# Designing a minibinder for a MoaD/ThiS family protein

How can a helical binder cover nonpolar side chains on a protein's strands while satisfying the charges and exposed backbone around them? That is the problem posed by this site on a MoaD/ThiS family protein from Alphaproteobacteria.

Target sequence: MPRLLLAGAIRELAGGLGAVEVAGGTAAEAIAALERSHPALRGWVVDEQGALRRHVKLFRGGRAVPLEAGLSEGDELHIVASISGG

Starting binder, 92 residues: SKKNYKKYLNKILNILKIMVKKTGKEGDPRVQKLLKKFQKLIDEVDDDEISEKQYEDLVQTAMDIIELIESDDVELMERVLKNFHIIRKKMQ

This is the structural model for those sequences.
């Protein structure tokens, strides 16, 4: 299962968890799985149209990736958000 | 030392310091406290052995700094996370 690495406000909304293992073959699928297990996160990473929020960035293997990026077993996806800009 | 974990962690710390300077938030006591925490965590790491908890604490602290300074520099963020990725690969 891929691992989602959370920090800052995203981590707080996930109950303080810094890492969560989720099912999903893409970043979008993994984020949806995270939202199902932690409903307080709904709307903070992706908007109601399913697009990544303006100040949210995703990194896999040290590279910025879009929501469509594939995830394999053992991959880490870092979710980085700046809350100040909304 | 064969894994050389501190080499990569010190590179991360230097990049974080560059990001802090670039945002103008060097004088923020909260930023300085987090930088000192990162240094302390580095000092506790064995050059050839790093635990899962140590790795996660270092990542968390680095991302807390980036968020606090409100950095939008994707290229520097990529450099930080690339060095963490190198560390992760060596742990496997």
């Amino acid at each position: 299962m891929p691992r989602l690495l959370l920090a800052g406000a995203i981590r707080e909304l996930a109950g303080g968890l810094g890492a969560v293992e989720v099912a999903g073959g893409t970043a979008a699928e993994a984020i949806a799985a995270l939202e199902r297990s932690h409903p307080a996160l709904r709307g903070w990473v992706v908007d109601e149209q399913g697009a990544l929020r303006r100040h949210v960035k995703l990194f896999r293997g040290g590279r910025a990736v879009p929501l469509e990026a594939g995830l394999s077993e053992g991959d880490e996806l870092h979710i980085v958000a700046s809350i100040s800009g909304g | 030392s064969k894994k050389n974990y501190k080499k990569y962690l010190n590179k991360i710390l230097n990049i974080l310091k560059i990001m802090v300077k670039k945002t103008g938030k060097e004088g923020d006591p909260r930023v300085q406290k987090l930088l000192k925490k990162f240094q302390k965590l580095i000092d506790e790491v064995d050059d050839d052995e790093i635990s899962e908890k140590q790795y996660e604490d270092l990542v968390q602290t680095a991302m807390d700094i980036i968020e606090l300074i409100e950095s939008d520099d994707v290229e520097l963020m990529e450099r930080v996370l690339k060095n963490f990725h190198i560390i992760r690969k060596k742990m496997q």

All structures and outcomes here come from computation, with nothing measured in the laboratory.

The binder's helix 3 lies near target Arg3, Ala7 and Arg11, while its helix 4 covers target Lys57, Phe59 and His78. Every change is in the binder, and each mutant is built from and compared with the best design so far.

## p.Met77Tyr

Would the p.Met77Tyr mutant outcompete the starting design for the target?

Result: No, it is predicted to lose by a wide margin. Binder Met77, in helix 4, rests against target Lys57 and Phe59. With tyrosine, no reliable binding arrangement emerges, perhaps because a rigid ring cannot fit where flexible methionine does. Met77 stays.

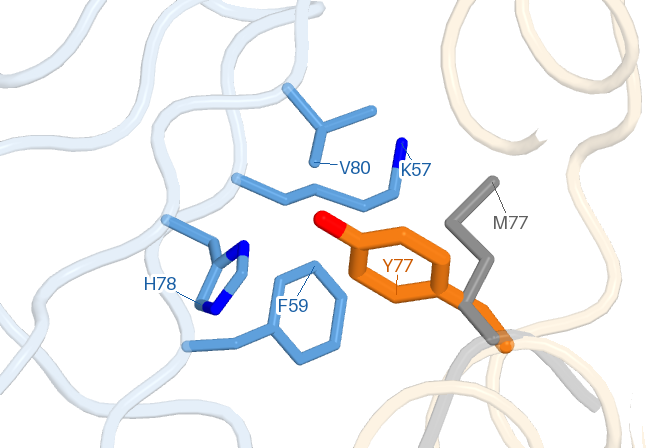
The p.Met77Tyr mutant overlaid on the earlier pose, with the old side chain gray, the new one orange, and target Lys57, Phe59, His78 and Val80 blue. Here and below, any dashes link polar atoms that lie close in one sampled model; only those that persist from model to model count as bonds in the text.

## p.Tyr55Met and p.Arg88Met

Do p.Tyr55Met and p.Arg88Met together raise, lower or preserve binding?

Result: They lower predicted binding sharply. Binder Tyr55 in helix 3 hydrogen-bonds to target Glu76, and binder Arg88 in helix 4 forms a salt bridge with the same carboxylate. Methionine can replace neither interaction, which may explain the mutant's uncertain placement, though the two effects cannot be separated. Both changes are dropped.

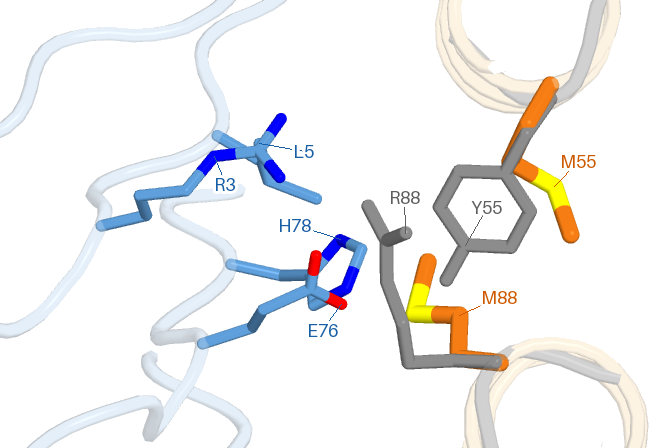
The p.Tyr55Met and p.Arg88Met changes overlaid on the earlier pose, near target Arg3 and Glu76.

## p.Glu52Asp and p.Val59Ile

How do p.Glu52Asp and p.Val59Ile affect recognition of the target?

Result: Predicted recognition looks essentially the same. In binder helix 3, the shorter Asp52 loses the salt bridge to target Arg3. Val59 only grazes target Leu5 and His78, whereas Ile59 settles against His78. Loss and gain may cancel, and neither change is kept.

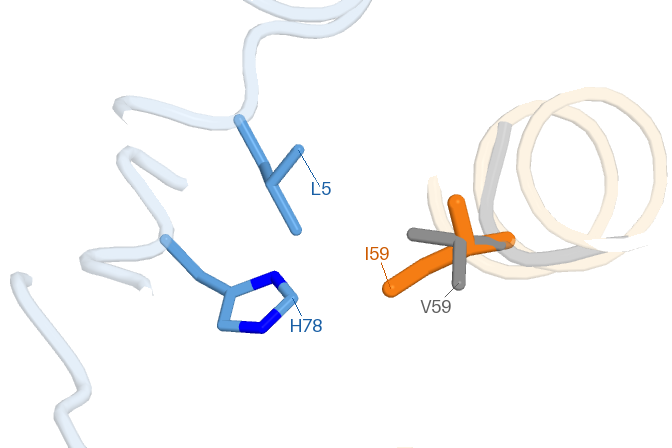
The p.Val59Ile change beside target Leu5 and His78.

## p.Glu78Tyr

Does p.Glu78Tyr cost us anything in binding?

Result: Yes, much of the predicted binding is lost. Binder Glu78, in helix 4, lies against target Phe59, Gly62 and Arg63 and hydrogen-bonds to the backbone of target Ala64. The mutant cannot be placed with confidence. A bulky, neutral ring probably substitutes poorly for a carboxylate at this loop, and Glu78 remains.

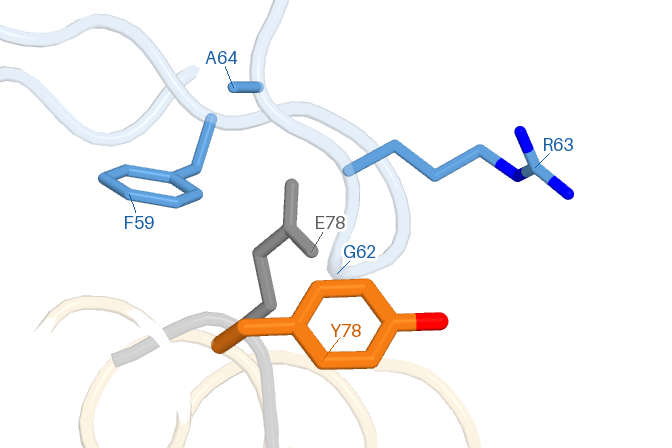
The p.Glu78Tyr change with target Phe59, Gly62, Arg63 and Ala64.

## p.Met63Asp and p.Glu67Arg

What is the verdict on p.Met63Asp with p.Glu67Arg?

Result: Strongly detrimental, by prediction. In helix 3, binder Met63 touches target Ala7, while binder Glu67 skims target residues including Gly8 and Ala81. The mutant has no dependable pose. Burying aspartate against a nonpolar surface could be costly, but so could the charge reversal at position 67. The pair is discarded.

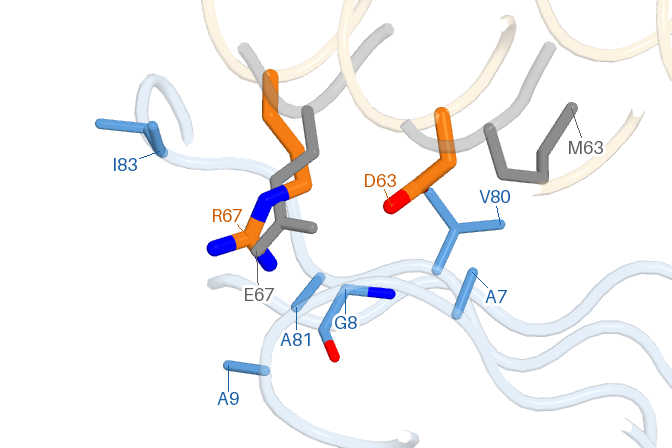
The p.Met63Asp and p.Glu67Arg changes near target Ala7, Gly8, Val80 and Ala81.

## p.Glu70Gln and p.Glu78Ile

Would a mutant carrying p.Glu70Gln and p.Glu78Ile outcompete the best design so far?

Result: No, it is expected to fall far behind. Binder Glu70, in a loop, hydrogen-bonds to target Ser84, as glutamine in principle could. Isoleucine at binder position 78, however, cannot reproduce the bond to target Ala64. That is a plausible cause, but the mutant's contacts are uncertain and either change may contribute. Neither is retained.

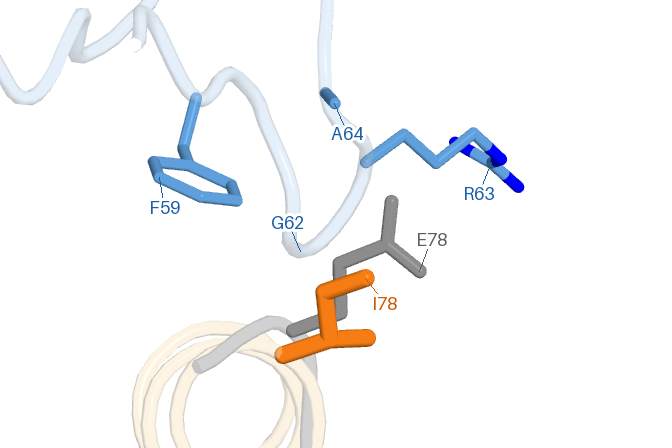
The p.Glu78Ile change beside target Phe59, Gly62, Arg63 and Ala64.

## p.Leu76Glu

Does p.Leu76Glu raise, lower or preserve binding?

Result: It raises predicted binding greatly and is carried forward. Neither leucine nor glutamate at this helix 4 position makes lasting contact with the target. Elsewhere, binder Val59 and Met63 close onto target Leu5, binder Tyr55 leans on target Glu76, and binder Glu70 loses its packing against target Ser84. The benefit appears indirect, perhaps through how the helices settle.

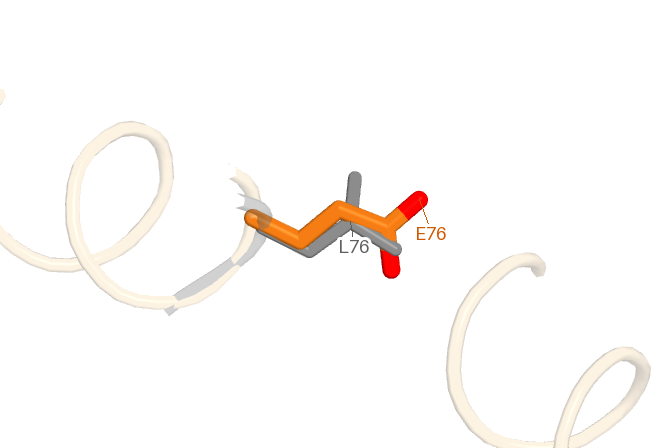
The p.Leu76Glu change, with no target residue close enough to draw.

## p.Gln60Val

What does p.Gln60Val do to recognition of the target?

Result: Predicted recognition suffers badly. Binder Gln60, in helix 3, hydrogen-bonds to target Arg11 and touches target Gly18. Valine cannot make that bond, and its branched side chain may fit awkwardly among the present neighbours. No convincing complex emerges, and this mutant is set aside.

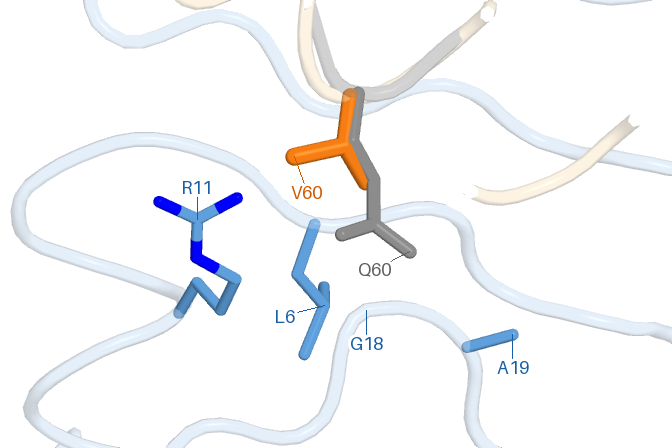
The p.Gln60Val change near target Leu6, Arg11, Gly18 and Ala19.

## p.Val59Ala and p.Gln60Val

Does pairing p.Val59Ala with p.Gln60Val cost us any binding?

Result: No, predicted binding improves, and both changes are kept. Binder Ala59 gives up most of valine's contact with target Leu5, while binder Val60 trades glutamine's hydrogen bond for packing against target Ala7, Arg11 and Gly18. Binder Glu56 also gains contact with Gly18, although the salt bridges from binder Glu56 to target Arg3 and binder Asp64 to target Arg11 disappear.

Because p.Gln60Val alone does poorly on the same parent, its value depends on its neighbour. The smaller Ala59 may let helix 3 seat Val60 properly. Ala59 alone is untested.

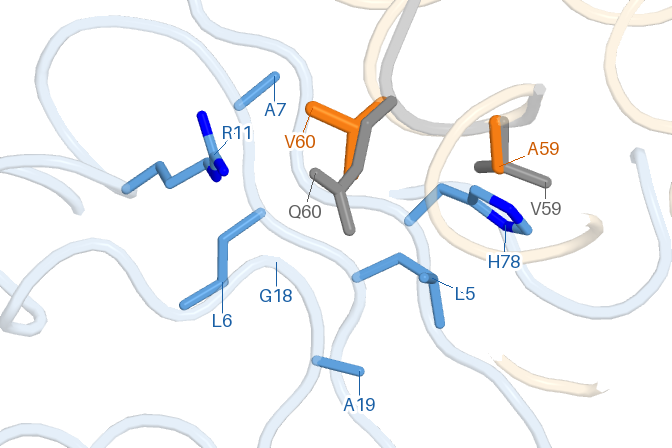
The p.Val59Ala and p.Gln60Val changes with target Leu5, Ala7, Arg11, Gly18 and His78.

## p.Arg88Asn

What is the verdict on p.Arg88Asn?

Result: Highly detrimental to predicted binding. Binder Arg88 sits near the like charge of target Arg3, but it also lies against target Glu76 and forms a salt bridge with it. Short, neutral asparagine would remove both repulsion and attraction, and the attraction seems to matter more. The mutant's position is unresolved, and Arg88 stays.

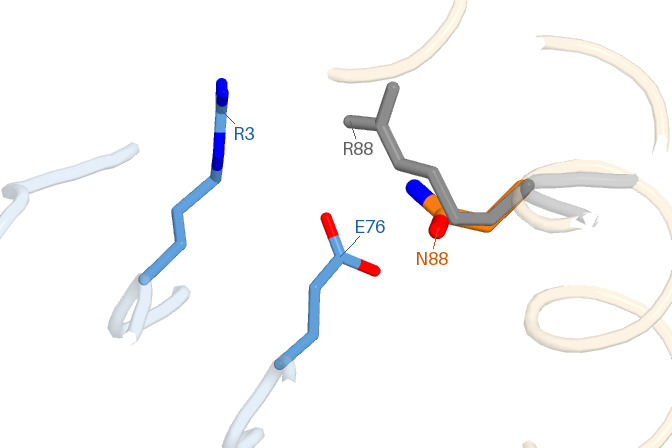
The p.Arg88Asn mutant overlaid on the earlier pose, beside target Arg3 and Glu76.

## p.Glu56Ile and p.Glu78Leu

Would a mutant with p.Glu56Ile and p.Glu78Leu outcompete the best design so far?

Result: No, it is predicted to lose heavily. Binder Glu56, in helix 3, meets target Gly18 and Ala19, and binder Glu78 holds the backbone of target Ala64. With both made nonpolar, no trustworthy pose appears. Losing that backbone bond fits the other position 78 mutants, although Ile56 may share the blame. Both glutamates remain.

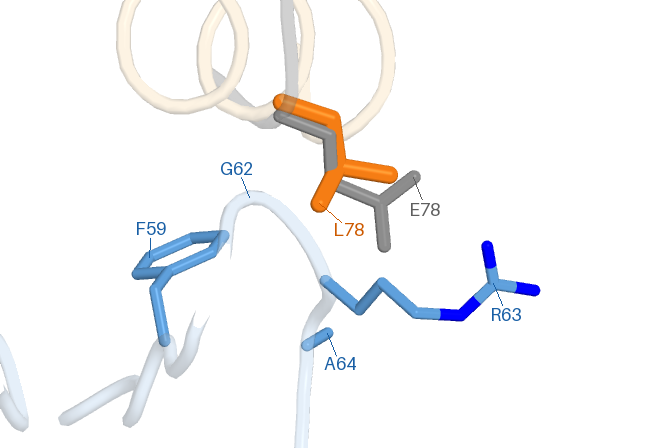
The p.Glu78Leu change near target Phe59, Gly62, Arg63 and Ala64.

## p.Arg88Tyr

Does p.Arg88Tyr raise, lower or preserve binding?

Result: It lowers predicted binding steeply. Tyrosine offers bulk and a hydroxyl but lacks arginine's charge for pairing with target Glu76. The mutant finds no reliable placement, suggesting that size alone is insufficient here. The change is dropped.

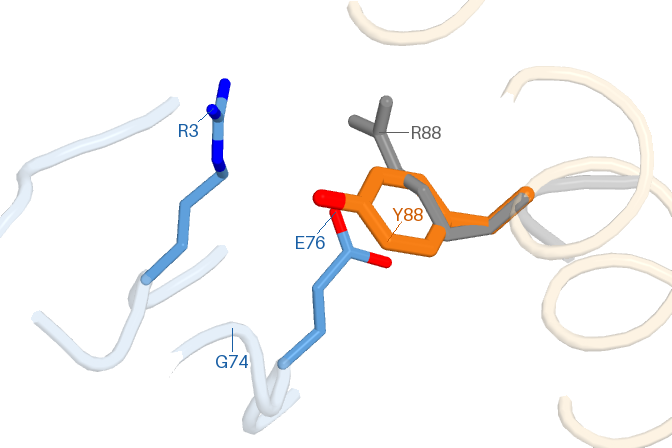
The p.Arg88Tyr mutant overlaid on the earlier pose, with target Arg3, Gly74 and Glu76.

## p.Arg79Glu

How does p.Arg79Glu affect recognition of the target?

Result: Predicted recognition improves, and this mutant becomes the best design so far. Neither residue at this helix 4 position steadily touches the target, so contacts do not explain the gain. One possibility is that a more negative helix suits target Lys57 and Arg63 from a distance.

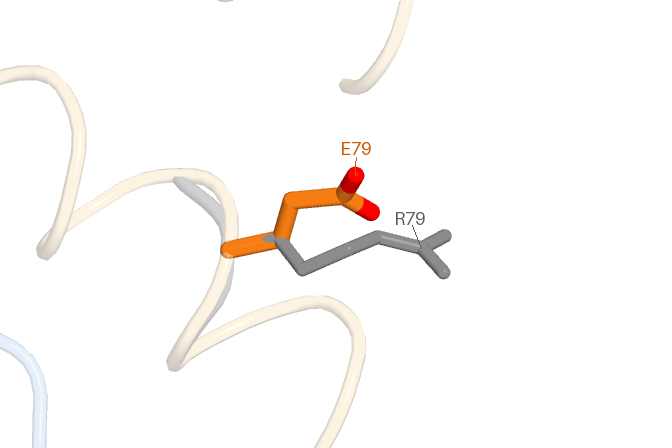
The p.Arg79Glu change, with no target residue near enough to show.

## p.Arg88Thr

Does p.Arg88Thr cost us anything in binding?

Result: Yes, the predicted loss is large. Binder Thr88 makes no persistent target contact, the salt bridge to target Glu76 is gone, and the binder shifts position. As with asparagine and tyrosine, this suggests that arginine's reach and charge help anchor helix 4. Arg88 is retained.

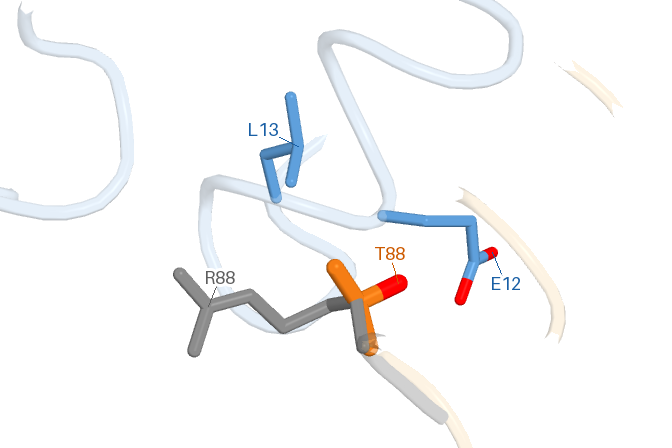
The p.Arg88Thr change with the old binder overlaid on the new pose, near target Glu12 and Leu13.

## p.Glu67Phe

What is the verdict on p.Glu67Phe?

Result: Detrimental to predicted binding. Binder Glu67 now fits against target Ala7, Val80 and Ala81 and hydrogen-bonds to the Ala81 backbone. Phenylalanine contacts target Gly8, Ala81, Ser82 and Ile83 but forfeits that bond, and binder Met63 loses contact with target Ile79. The new packing apparently fails to repay these losses, and Glu67 stays.

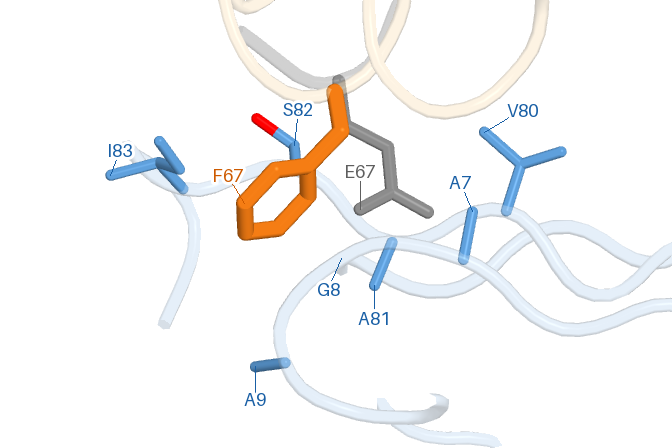
The p.Glu67Phe change among target Ala7, Gly8, Val80, Ala81, Ser82 and Ile83.

## p.Glu70Lys

Would the p.Glu70Lys mutant outcompete the best design so far?

Result: Plausibly not; they are predicted to be evenly matched. Binder Glu70 now only brushes target Ile83 and Ser84, and lysine is similarly loose against those residues and target Ser82. Such light contact may explain why charge reversal is tolerated. The change is not adopted.

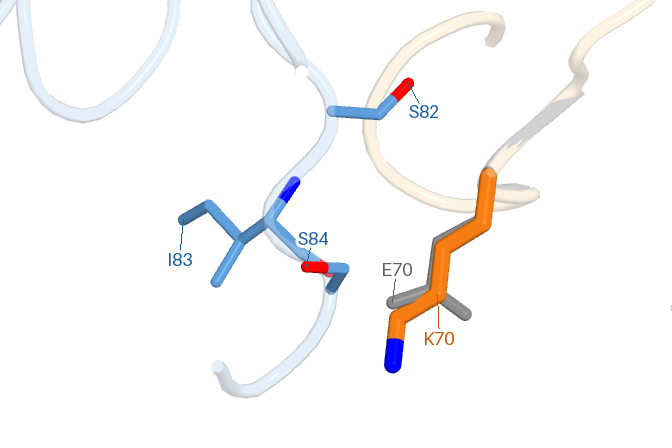
The p.Glu70Lys change near target Ser82, Ile83 and Ser84.

## p.Glu70Asp

Does p.Glu70Asp raise, lower or preserve binding?

Result: It preserves predicted binding. Where glutamate hardly engages the target, binder Asp70 hydrogen-bonds to target Ser82 and Ser84 and rests against the latter. These bonds near the target's chain end may merely replace bonds to water. Glu70 is kept.

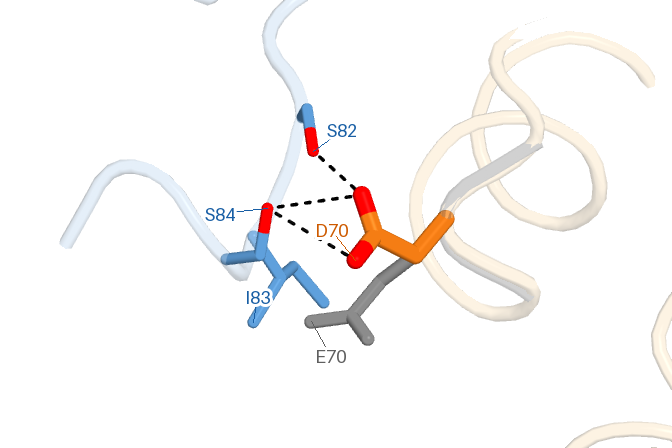
The p.Glu70Asp change beside target Ser82, Ile83 and Ser84.

## What this target wants from a binder

The best design overall combines p.Val59Ala, p.Gln60Val, p.Leu76Glu and p.Arg79Glu. Its interface is confidently modelled, and its predicted binding is far better than that of the starting design.

Final sequence: SKKNYKKYLNKILNILKIMVKKTGKEGDPRVQKLLKKFQKLIDEVDDDEISEKQYEDLAVTAMDIIELIESDDVEEMEEVLKNFHIIRKKMQ

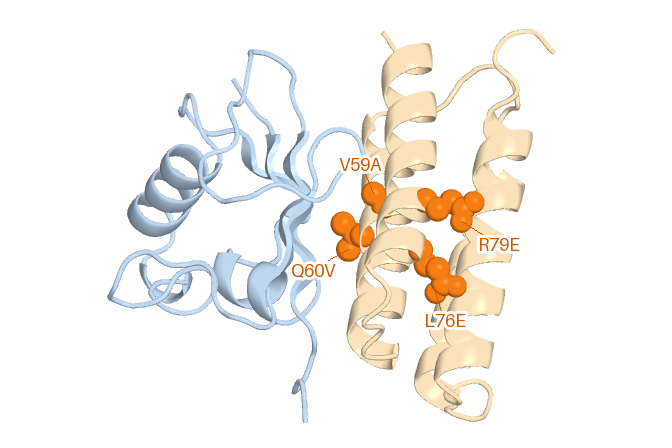
The final complex, with the target pale blue, the binder pale orange and side chains that differ from the start as orange spheres.

On binder helix 3, the predictions favor nonpolar packing: Val60 against target Ala7, Arg11 and Gly18, provided small Ala59 accompanies it, and Met63 across target Leu5 to Ala7 and His78 to Val80. On helix 4, they favor flexible Met77 over tyrosine against target Lys57 and Phe59. Binder Val74, Leu81 and His85 extend this surface, though alternatives are untested.

They also favor specific polar partners: binder Glu67 and Glu78 for the backbone of target Ala81 and Ala64, respectively, and long, positive Arg88 for target Glu76, which also hydrogen-bonds to binder Tyr55. Outside the contact surface, glutamate is preferred at binder positions 76 and 79, while loop position 70 tolerates either charge.

The predictions argue against neutralizing binder Arg88, exchanging the backbone-binding glutamates for aromatic or nonpolar side chains, and assuming that an added contact always means a better design.